# Side-chain changes in a minibinder against a DUF4259 domain-containing protein

The starting design was a 71-residue minibinder that laid its first helix across the target, a DUF4259 domain-containing protein from Actinomycetes.

Target sequence: MTRRTPDSRPPSSATSAEGAWSAKMDRLRRRARPQNRLRICDDDDLRQRYEDAEQQARRARFVAEANPGDEPAARQSADADTARDEIRQLLDAASEFLTFRALPRPVLEELISQHPPTEQQAEDGSIFNPDTFPAALVAAASVDGMSREEAEELLDGWSTPDANALWDAAWKVQQESRVELGKG

Starting design: PLRERRMNVNGFRVRAFEFEDEDDPDYLIYFVIIEDERGREYRYIYRVPRYIGLFFLMFNIRRAVRRIERQ

Predicted complex (target, then binder):
Amino acid sequence: MTRRTPDSRPPSSATSAEGAWSAKMDRLRRRARPQNRLRICDDDDLRQRYEDAEQQARRARFVAEANPGDEPAARQSADADTARDEIRQLLDAASEFLTFRALPRPVLEELISQHPPTEQQAEDGSIFNPDTFPAALVAAASVDGMSREEAEELLDGWSTPDANALWDAAWKVQQESRVELGKG
Amino acid sequence: PLRERRMNVNGFRVRAFEFEDEDDPDYLIYFVIIEDERGREYRYIYRVPRYIGLFFLMFNIRRAVRRIERQ
């Protein structure tokens, strides 16, 4: 009694499809994690000049877009863009930057687990330990290599708005999404 | 205020009054009064992101208490 053996493996097209998926999966594994950048600049006049130039560029662009074919409006928008870009270069030269990146999910979850609120802190509404978690996150998310001790120093010594901005930059990047549902 | 909160932080009595930020709905404003053991009052205004406002509030209050303790 003989039994018919099933056909051999599928045609090479199935192998090609598996290879294509494997390559796509490798790209998905290597996705860049989101980053953000905090600007620190103490030159108040230069910061104000940039803000003014940015507003002017937005206004000029709005006018140019509202009046297609108006050459003076287009020139004014181009000139405003150029002026803003020149000031931006001066601002960047006068600025320090701190860069933060999203942590891998297991790394972030482990960090959170190491900084639970005390019972009193939880009763007051804290979801993490407010004395220890901000510096831990700033250091862990720092692309620049800031240590936890250095993060503690900045968070303690900076003005309230600046300390909030520092910790918010590190936290906010953990919440960024790079995906969306397609609909055509 | 939208809400008043009362808490004790390291022996300090704290009252926090929550308001909307009129300029940006993504932020909250807290007026905070911290009272030490001798009854001296310290007053603060904090502008915090709404989405995690209580955590930022507590971060700021505890930071302020530590500064008072170092005086």
């Amino acid at each position: 009694m003989t039994r018919r053996t099933p056909d051999s493996r599928p045609p090479s097209s199935a192998t090609s499809a598996e290879g294509a998926w494997s390559a796509k999966m490798d790209r998905l594994r290597r996705r860049a994690r989101p980053q953000n950048r905090l600007r620190i600049c103490d030159d108040d006049d230069l910061r104000q000049r940039y803000e003014d130039a940015e507003q002017q560029a937005r206004r000029a662009r709005f006018v140019a877009e509202a009046n297609p074919g108006d050459e003076p409006a287009a020139r004014q928008s181009a000139d405003a863009d150029t002026a803003r870009d020149e000031i931006r270069q001066l601002l960047d030269a006068a600025s320090e930057f701190l860069t933060f990146r999203a942590l891998p999910r297991p790394v972030l979850e482990e960090l959170i687990s190491q900084h639970p609120p005390t019972e009193q802190q939880a009763e007051d509404g804290s979801i993490f330990n407010p004395d220890t978690f901000p510096a831990a996150l700033v250091a862990a998310a720092s692309v620049d290599g800031m240590s936890r001790e250095e993060a503690e120093e900045l968070l303690d010594g900076w003005s309230t708005p600046d300390a909030n901005a520092l910790w918010d930059a590190a936290w906010k990047v953990q919440q960024e999404s790079r995906v969306e549902l397609g609909k055509g | 205020p939208l809400r008043e909160r009362r808490m004790n932080v390291n022996g300090f009595r704290v009252r926090a009054f929550e308001f909307e930020d009129e300029d940006d709905p993504d932020y909250l404003i807290y007026f905070v009064i911290i009272e030490d053991e001798r009854g001296r009052e310290y007053r603060y205004i904090y502008r915090v992101p709404r989405y995690i406002g209580l955590f930022f509030l507590m971060f700021n209050i505890r930071r302020a208490v530590r500064r008072i303790e170092r005086q």

At one end, the binder's loop residues Tyr51 and Ile52 rested on target Trp171. Along the helix, Phe55 and Phe56 met target Trp167, while Phe59 lay against Pro134, Leu155 and Ala163. Farther on, binder arginines reached toward the target's acidic Asp131 and Asp156.

All structures and outcomes here were predicted by computation, and none was measured. Each design was made from the best one so far, called the template, and compared with it. Residues numbered above 100 belong to the target, and the others named belong to the binder.

## Tyr51 to Val and Leu54 to Lys

In the loop, Tyr51 hydrogen-bonded to target Asp168 and leaned on Trp171, while Leu54 in the helix touched Gly125. With both replaced, the design was expected to be a weaker binder. It could not be placed reliably on the target. Losing the ring or adding a charge may have hurt, but the effects could not be separated.

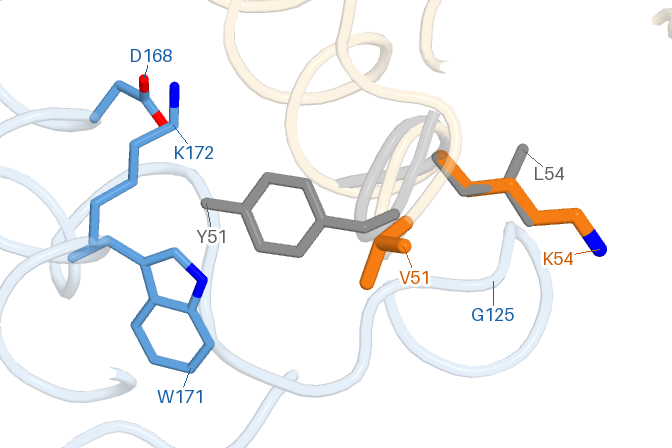
Tyr51 to Val and Leu54 to Lys, with old side chains gray, new ones orange, and target Gly125, Asp168, Trp171 and Lys172 blue. Each close-up shows one of several predicted models, with close polar atoms joined by dashes; some don't hold up in repeat predictions, and the text doesn't count them.

## Arg62 to Tyr

Helix residue Arg62 lay against target Pro130 and formed a salt bridge with Asp131. Tyrosine was expected to make a stronger binder, and this design became the template. The new residue kept both neighbors and also reached Gln121. The site may prefer a neutral side chain to a long, charged one, even at the price of a salt bridge.

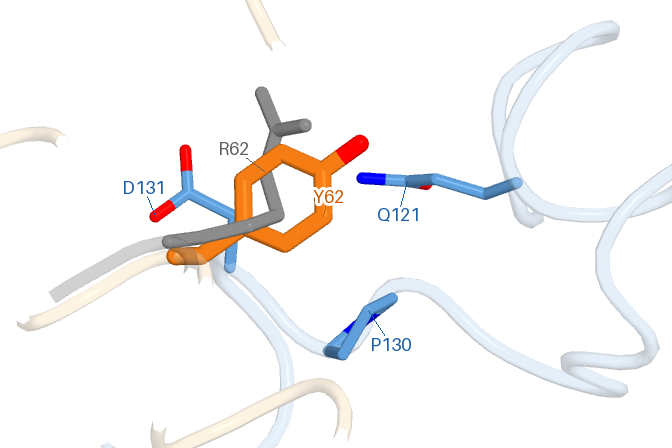
Arg62 to Tyr beside target Gln121, Pro130 and Asp131.

## Arg63 to Tyr

Next along the helix, Arg63 hydrogen-bonded to target Thr160 and the backbone of Leu155 and Trp158, and touched Ala163. The prediction for tyrosine was a far weaker binder, with no dependable placement. Arginine can donate hydrogen bonds to several backbone carbonyls near a helix end, an arrangement that a tyrosine hydroxyl probably could not reproduce.

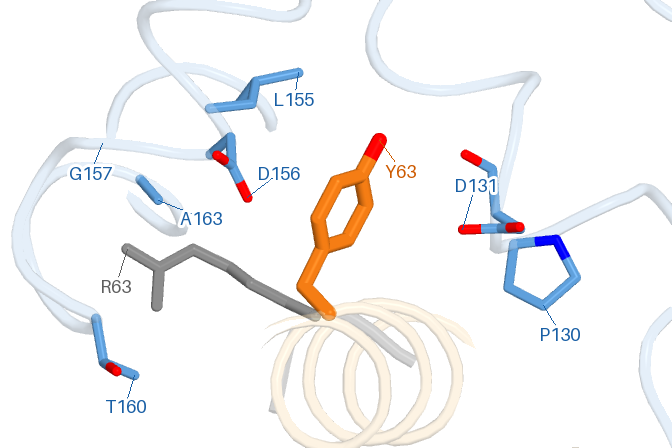
Arg63 to Tyr, overlaid on the template's pose, near target Leu155, Asp156, Thr160 and Ala163.

## Phe59 to Leu

From the helix, Phe59 covered a nonpolar patch made of target Pro134, Leu155 and Ala163. The leucine design was expected to be a much weaker binder, and its position on the target was uncertain. Leucine is also hydrophobic, so the patch probably needed the reach and flat face of the ring.

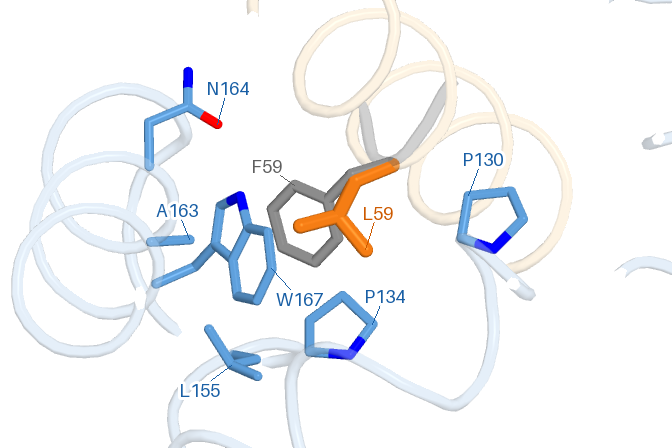
Phe59 to Leu, overlaid on the template's pose, among target Pro134, Leu155, Ala163 and Trp167.

## Asn60 to Ser

Asn60, also in the helix, hydrogen-bonded to target Asn164. Shortening it to serine gave a design expected to bind more weakly. Serine still bonded to Asn164, and binder Phe59 gained contact with that residue, so the contacts did not explain the decline.

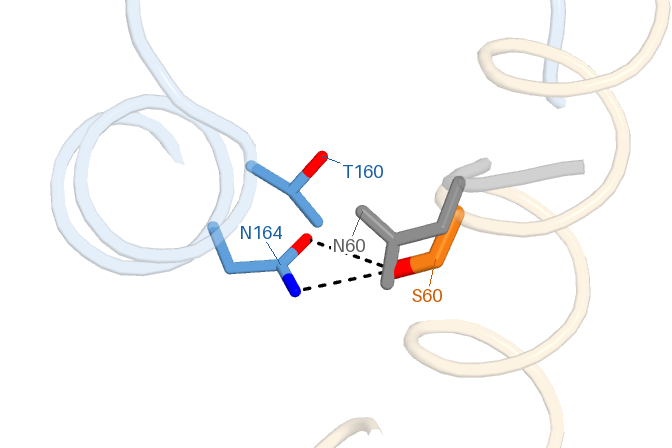
Asn60 to Ser with target Thr160 and Asn164.

## Phe56 to Met and Arg66 to Asn

Two helix positions changed together: Phe56 sat against target Asn164, Trp167 and Asp168, and Arg66 made a salt bridge with Asp131. This design was expected to be a far stronger binder, and both changes joined Tyr62 in the template.

Met56 kept the same neighbors, and Asn66 hydrogen-bonded to Asp131. In the binder's loop, Tyr51 now reached Lys172 and Ile52 reached Trp167, although Phe55 in the helix left Pro134. Flexible methionine may have let the loop settle closer, but neither change was tested alone.

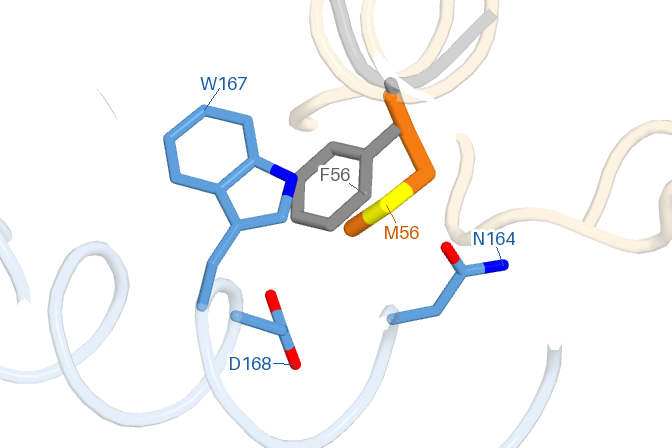
Phe56 to Met against target Asn164, Trp167 and Asp168.

## Ile52 to Val

Loop residue Ile52 now spanned target Trp167 and Trp171, and valine shortened it by one carbon. A far weaker binder was predicted. Val52 touched only Trp167, and binder Tyr51 lost Lys172. Bridging the tryptophans may have helped to position the loop.

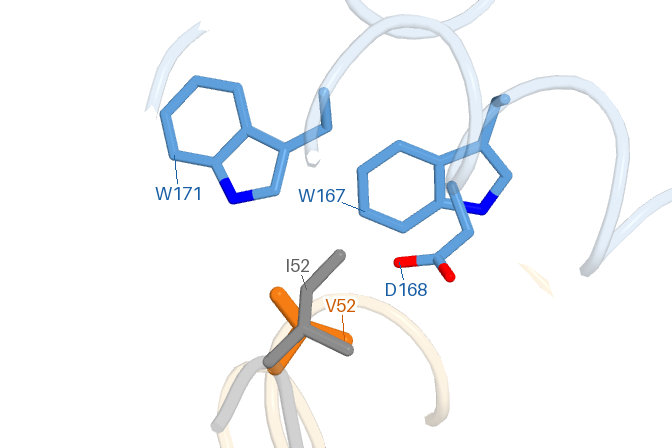
Ile52 to Val near target Trp167, Asp168 and Trp171.

## Leu54 to Val

Early in the helix, Leu54 rested on target Gly125. With valine there, the design was expected to be a weaker binder. Val54 made no lasting contact with the target. Elsewhere, binder Tyr62 traded a hydrogen bond with Gln121 for one with Asp124, and Asn8 gained a backbone hydrogen bond to Gln120. Valine was probably too short, and its branching also suits helices less well.

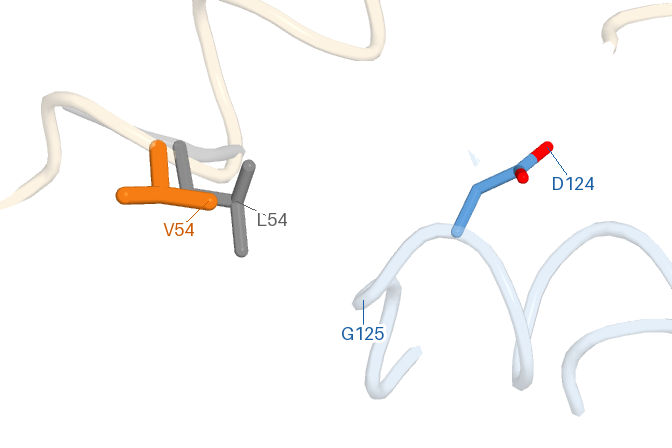
Leu54 to Val beside target Asp124 and Gly125.

## Phe55 to Gln

In the template's helix, Phe55 touched target Ile127, Phe128, Trp167 and Trp171. Glutamine was expected to give a stronger binder, and it was carried forward. Gln55 hydrogen-bonded to the backbone of Gly125 and Ile127 and lay along Ser126, Ile127 and Phe128, while binder Met58 gained contact with Asp124. Loops often leave backbone groups unpaired, and the amide probably satisfied them as a nonpolar side chain could not.

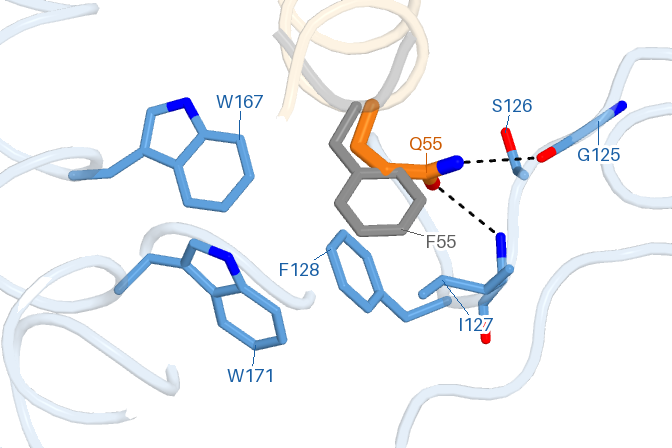
Phe55 to Gln with target Gly125 through Phe128, Trp167 and Trp171.

## Ile52 to Tyr

Ile52, still against target Trp167 and Trp171, was exchanged for a ring bearing a hydroxyl. The expected result was a weaker binder. Tyr52 kept both tryptophans and hydrogen-bonded to Asp168, but binder Tyr51 lost its packing against Asp168 and Lys172, and Gln55 lost Ser126. The new bond apparently did not repay the disturbance to its neighbors.

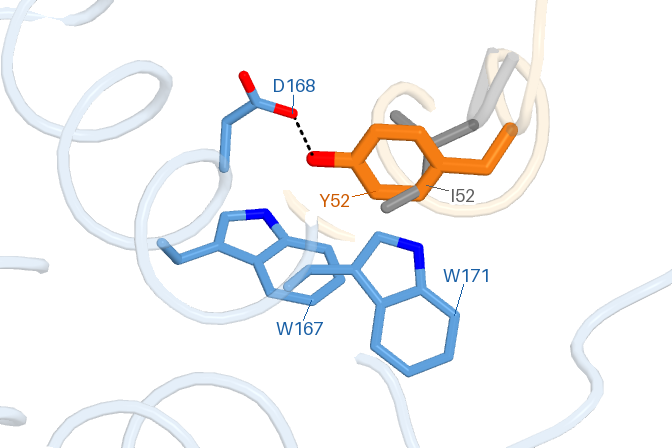
Ile52 to Tyr facing target Trp167, Asp168 and Trp171.

## Ile52 to Phe

The next design put a plain aromatic ring where Ile52 met the two target tryptophans. It was expected to bind about as well as the template, which kept isoleucine. Phe52 touched Trp167, Trp171 and Phe128 with no losses elsewhere, suggesting that tyrosine's difficulty had come from its hydroxyl.

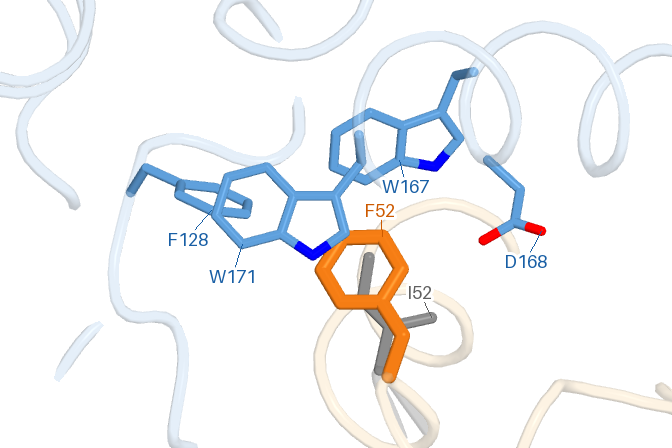
Ile52 to Phe among target Phe128, Trp167 and Trp171.

## Tyr62 to Asn

Tyr62 lay against target Gln121, Pro130 and Asp131. Asparagine left the predicted binding essentially unchanged, and tyrosine stayed. Asn62 retained Pro130 and Asp131, while binder Asn8 picked up contacts with Gln120 and Asp124. The earlier gain at this helix position therefore probably owed more to removing arginine than to adding a ring.

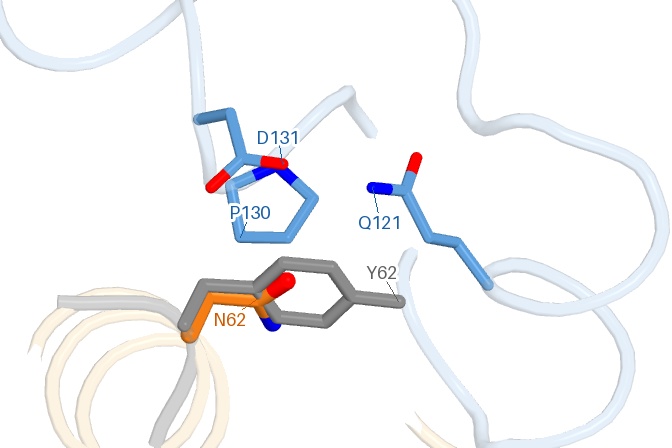
Tyr62 to Asn beside target Gln121, Pro130 and Asp131.

## Ile52 to Pro and Asn66 to Arg

Ile52 bridged the target tryptophans, and Asn66 hydrogen-bonded to Asp131. Changing both was expected to produce a far weaker binder. Arg66 restored the salt bridge, but Pro52 touched only Trp171, and binder Tyr51 shifted from Asp168 and Lys172 to Gln175. Proline's constrained backbone may have reshaped the loop, though arginine could have contributed to the loss.

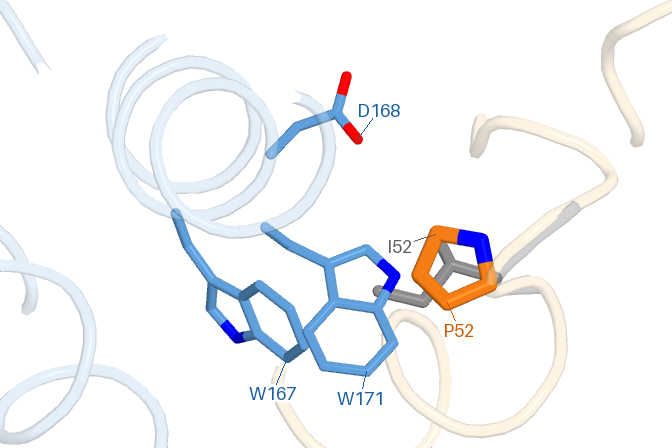
Ile52 to Pro near target Trp167, Asp168 and Trp171.

## Ile52 to Ala and Asn66 to Arg

Arginine again replaced Asn66 beside target Asp131, this time with alanine replacing Ile52 at the tryptophans. This design was expected to be a weaker binder than the template. Ala52 only grazed Trp171, and binder Tyr51 lost packing against Asp168 and Trp171. Arg66 formed salt bridges with Asp131, Glu152 and Asp156, which may have partly offset a looser loop.

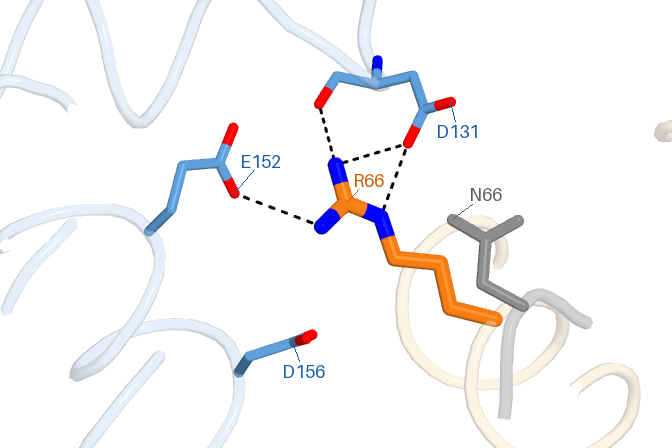
Asn66 to Arg with target Asp131, Glu152 and Asp156.

## Asn8 to Thr

On the binder's first strand, Asn8 only brushed target Gln120 and Asp124. Threonine was expected to make the binder neither stronger nor weaker, and was not kept. Its contact was just as faint, probably because this position lay at the rim of the interface.

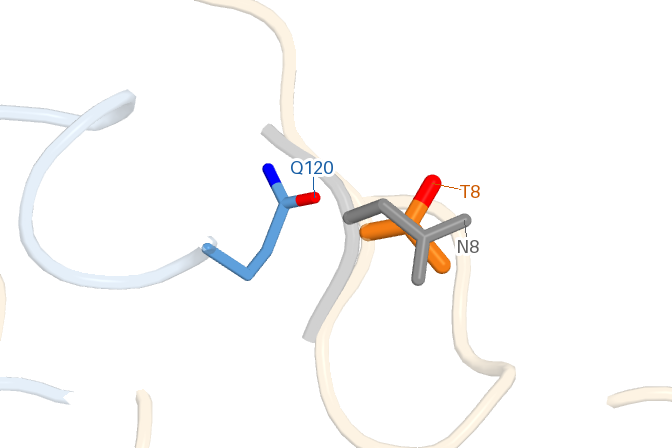
Asn8 to Thr near target Gln120.

## Ile52 to Trp and Gln55 to Met

Ile52 sat on target Trp167 and Trp171, while Gln55 bonded to the backbone of Gly125 and Ile127. Together, the replacements were predicted to yield a much weaker binder. Trp52 touched both tryptophans and Phe128, but binder Tyr51 lost packing against Asp168, Trp171 and Lys172. Met55 followed the target loop without hydrogen bonding to it. Crowding, the missing bonds or both could have been responsible.

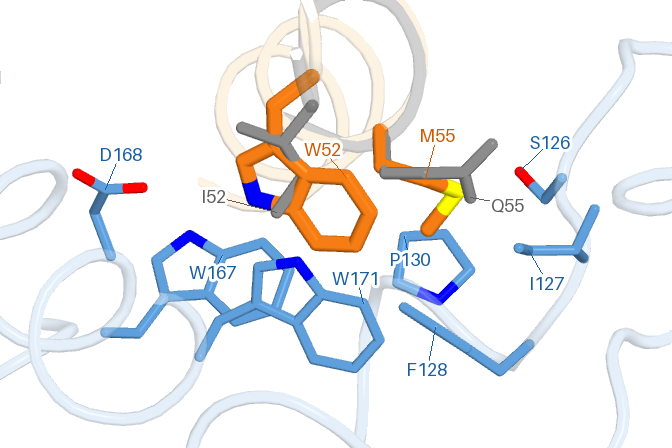
Ile52 to Trp and Gln55 to Met with target Ser126, Ile127, Phe128, Trp167 and Trp171.

## Asn8 to Tyr

A large aromatic side chain replaced Asn8, which lay just within reach of target Gln120 and Asp124. Expected binding stayed about level, and the template stood. Tyr8 scarcely met those residues either, so the extra bulk seemingly found nothing to grip.

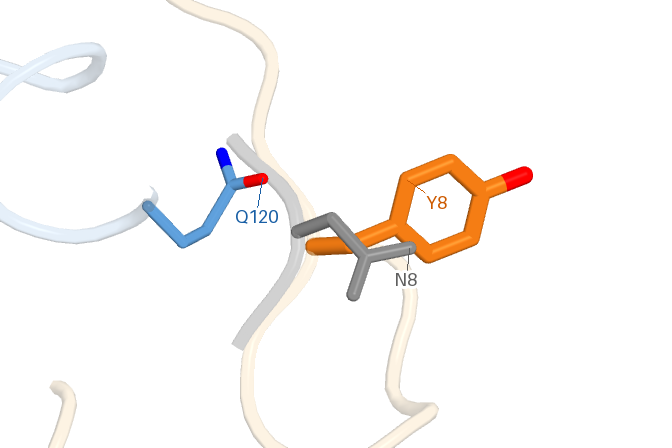
Asn8 to Tyr near target Gln120.

## Asn8 to Asp

Aspartate added a negative charge where Asn8 skirted target Gln120 and Asp124. The design was expected to be a comparable binder, and asparagine remained. Asp8 made the same glancing contacts, perhaps too exposed to water for its charge to matter.

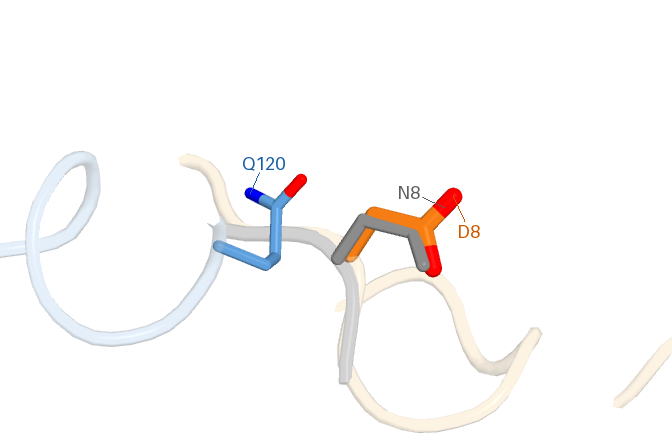
Asn8 to Asp near target Gln120.

## The best design and what the target favored

The best design carried Phe55 to Gln, Phe56 to Met, Arg62 to Tyr and Arg66 to Asn. It was expected to be a far stronger binder than the start, and its interface was predicted with confidence.

Final design: PLRERRMNVNGFRVRAFEFEDEDDPDYLIYFVIIEDERGREYRYIYRVPRYIGLQMLMFNIYRAVNRIERQ

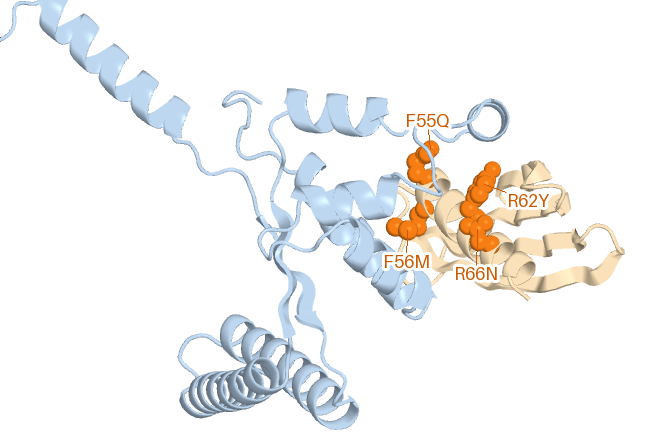
The whole final complex, with the target pale blue, the binder pale orange, and side chains that differ from the start as orange spheres.

The predictions favored a hydrophobic center flanked by side chains that bonded to the target's backbone. Binder position 59 needed its phenylalanine ring over Pro134, Leu155 and Ala163. Position 52 did best with isoleucine or phenylalanine, nonpolar residues that spanned Trp167 and Trp171 without displacing binder Tyr51. Arg63 supplied backbone hydrogen bonds around target Leu155 to Trp158, and Gln55 did so at Gly125 and Ile127.

Around these, the predictions preferred leucine to valine at 54 and asparagine to serine at 60, and favored Met56 and Asn66 as a pair. Position 62 accepted neutral tyrosine or asparagine, and position 8 tolerated everything tried. They argued against shrinking the hydrophobic anchors, putting tyrosine at 52 or 63, and assuming that a salt bridge to target Asp131 would outperform a neutral contact.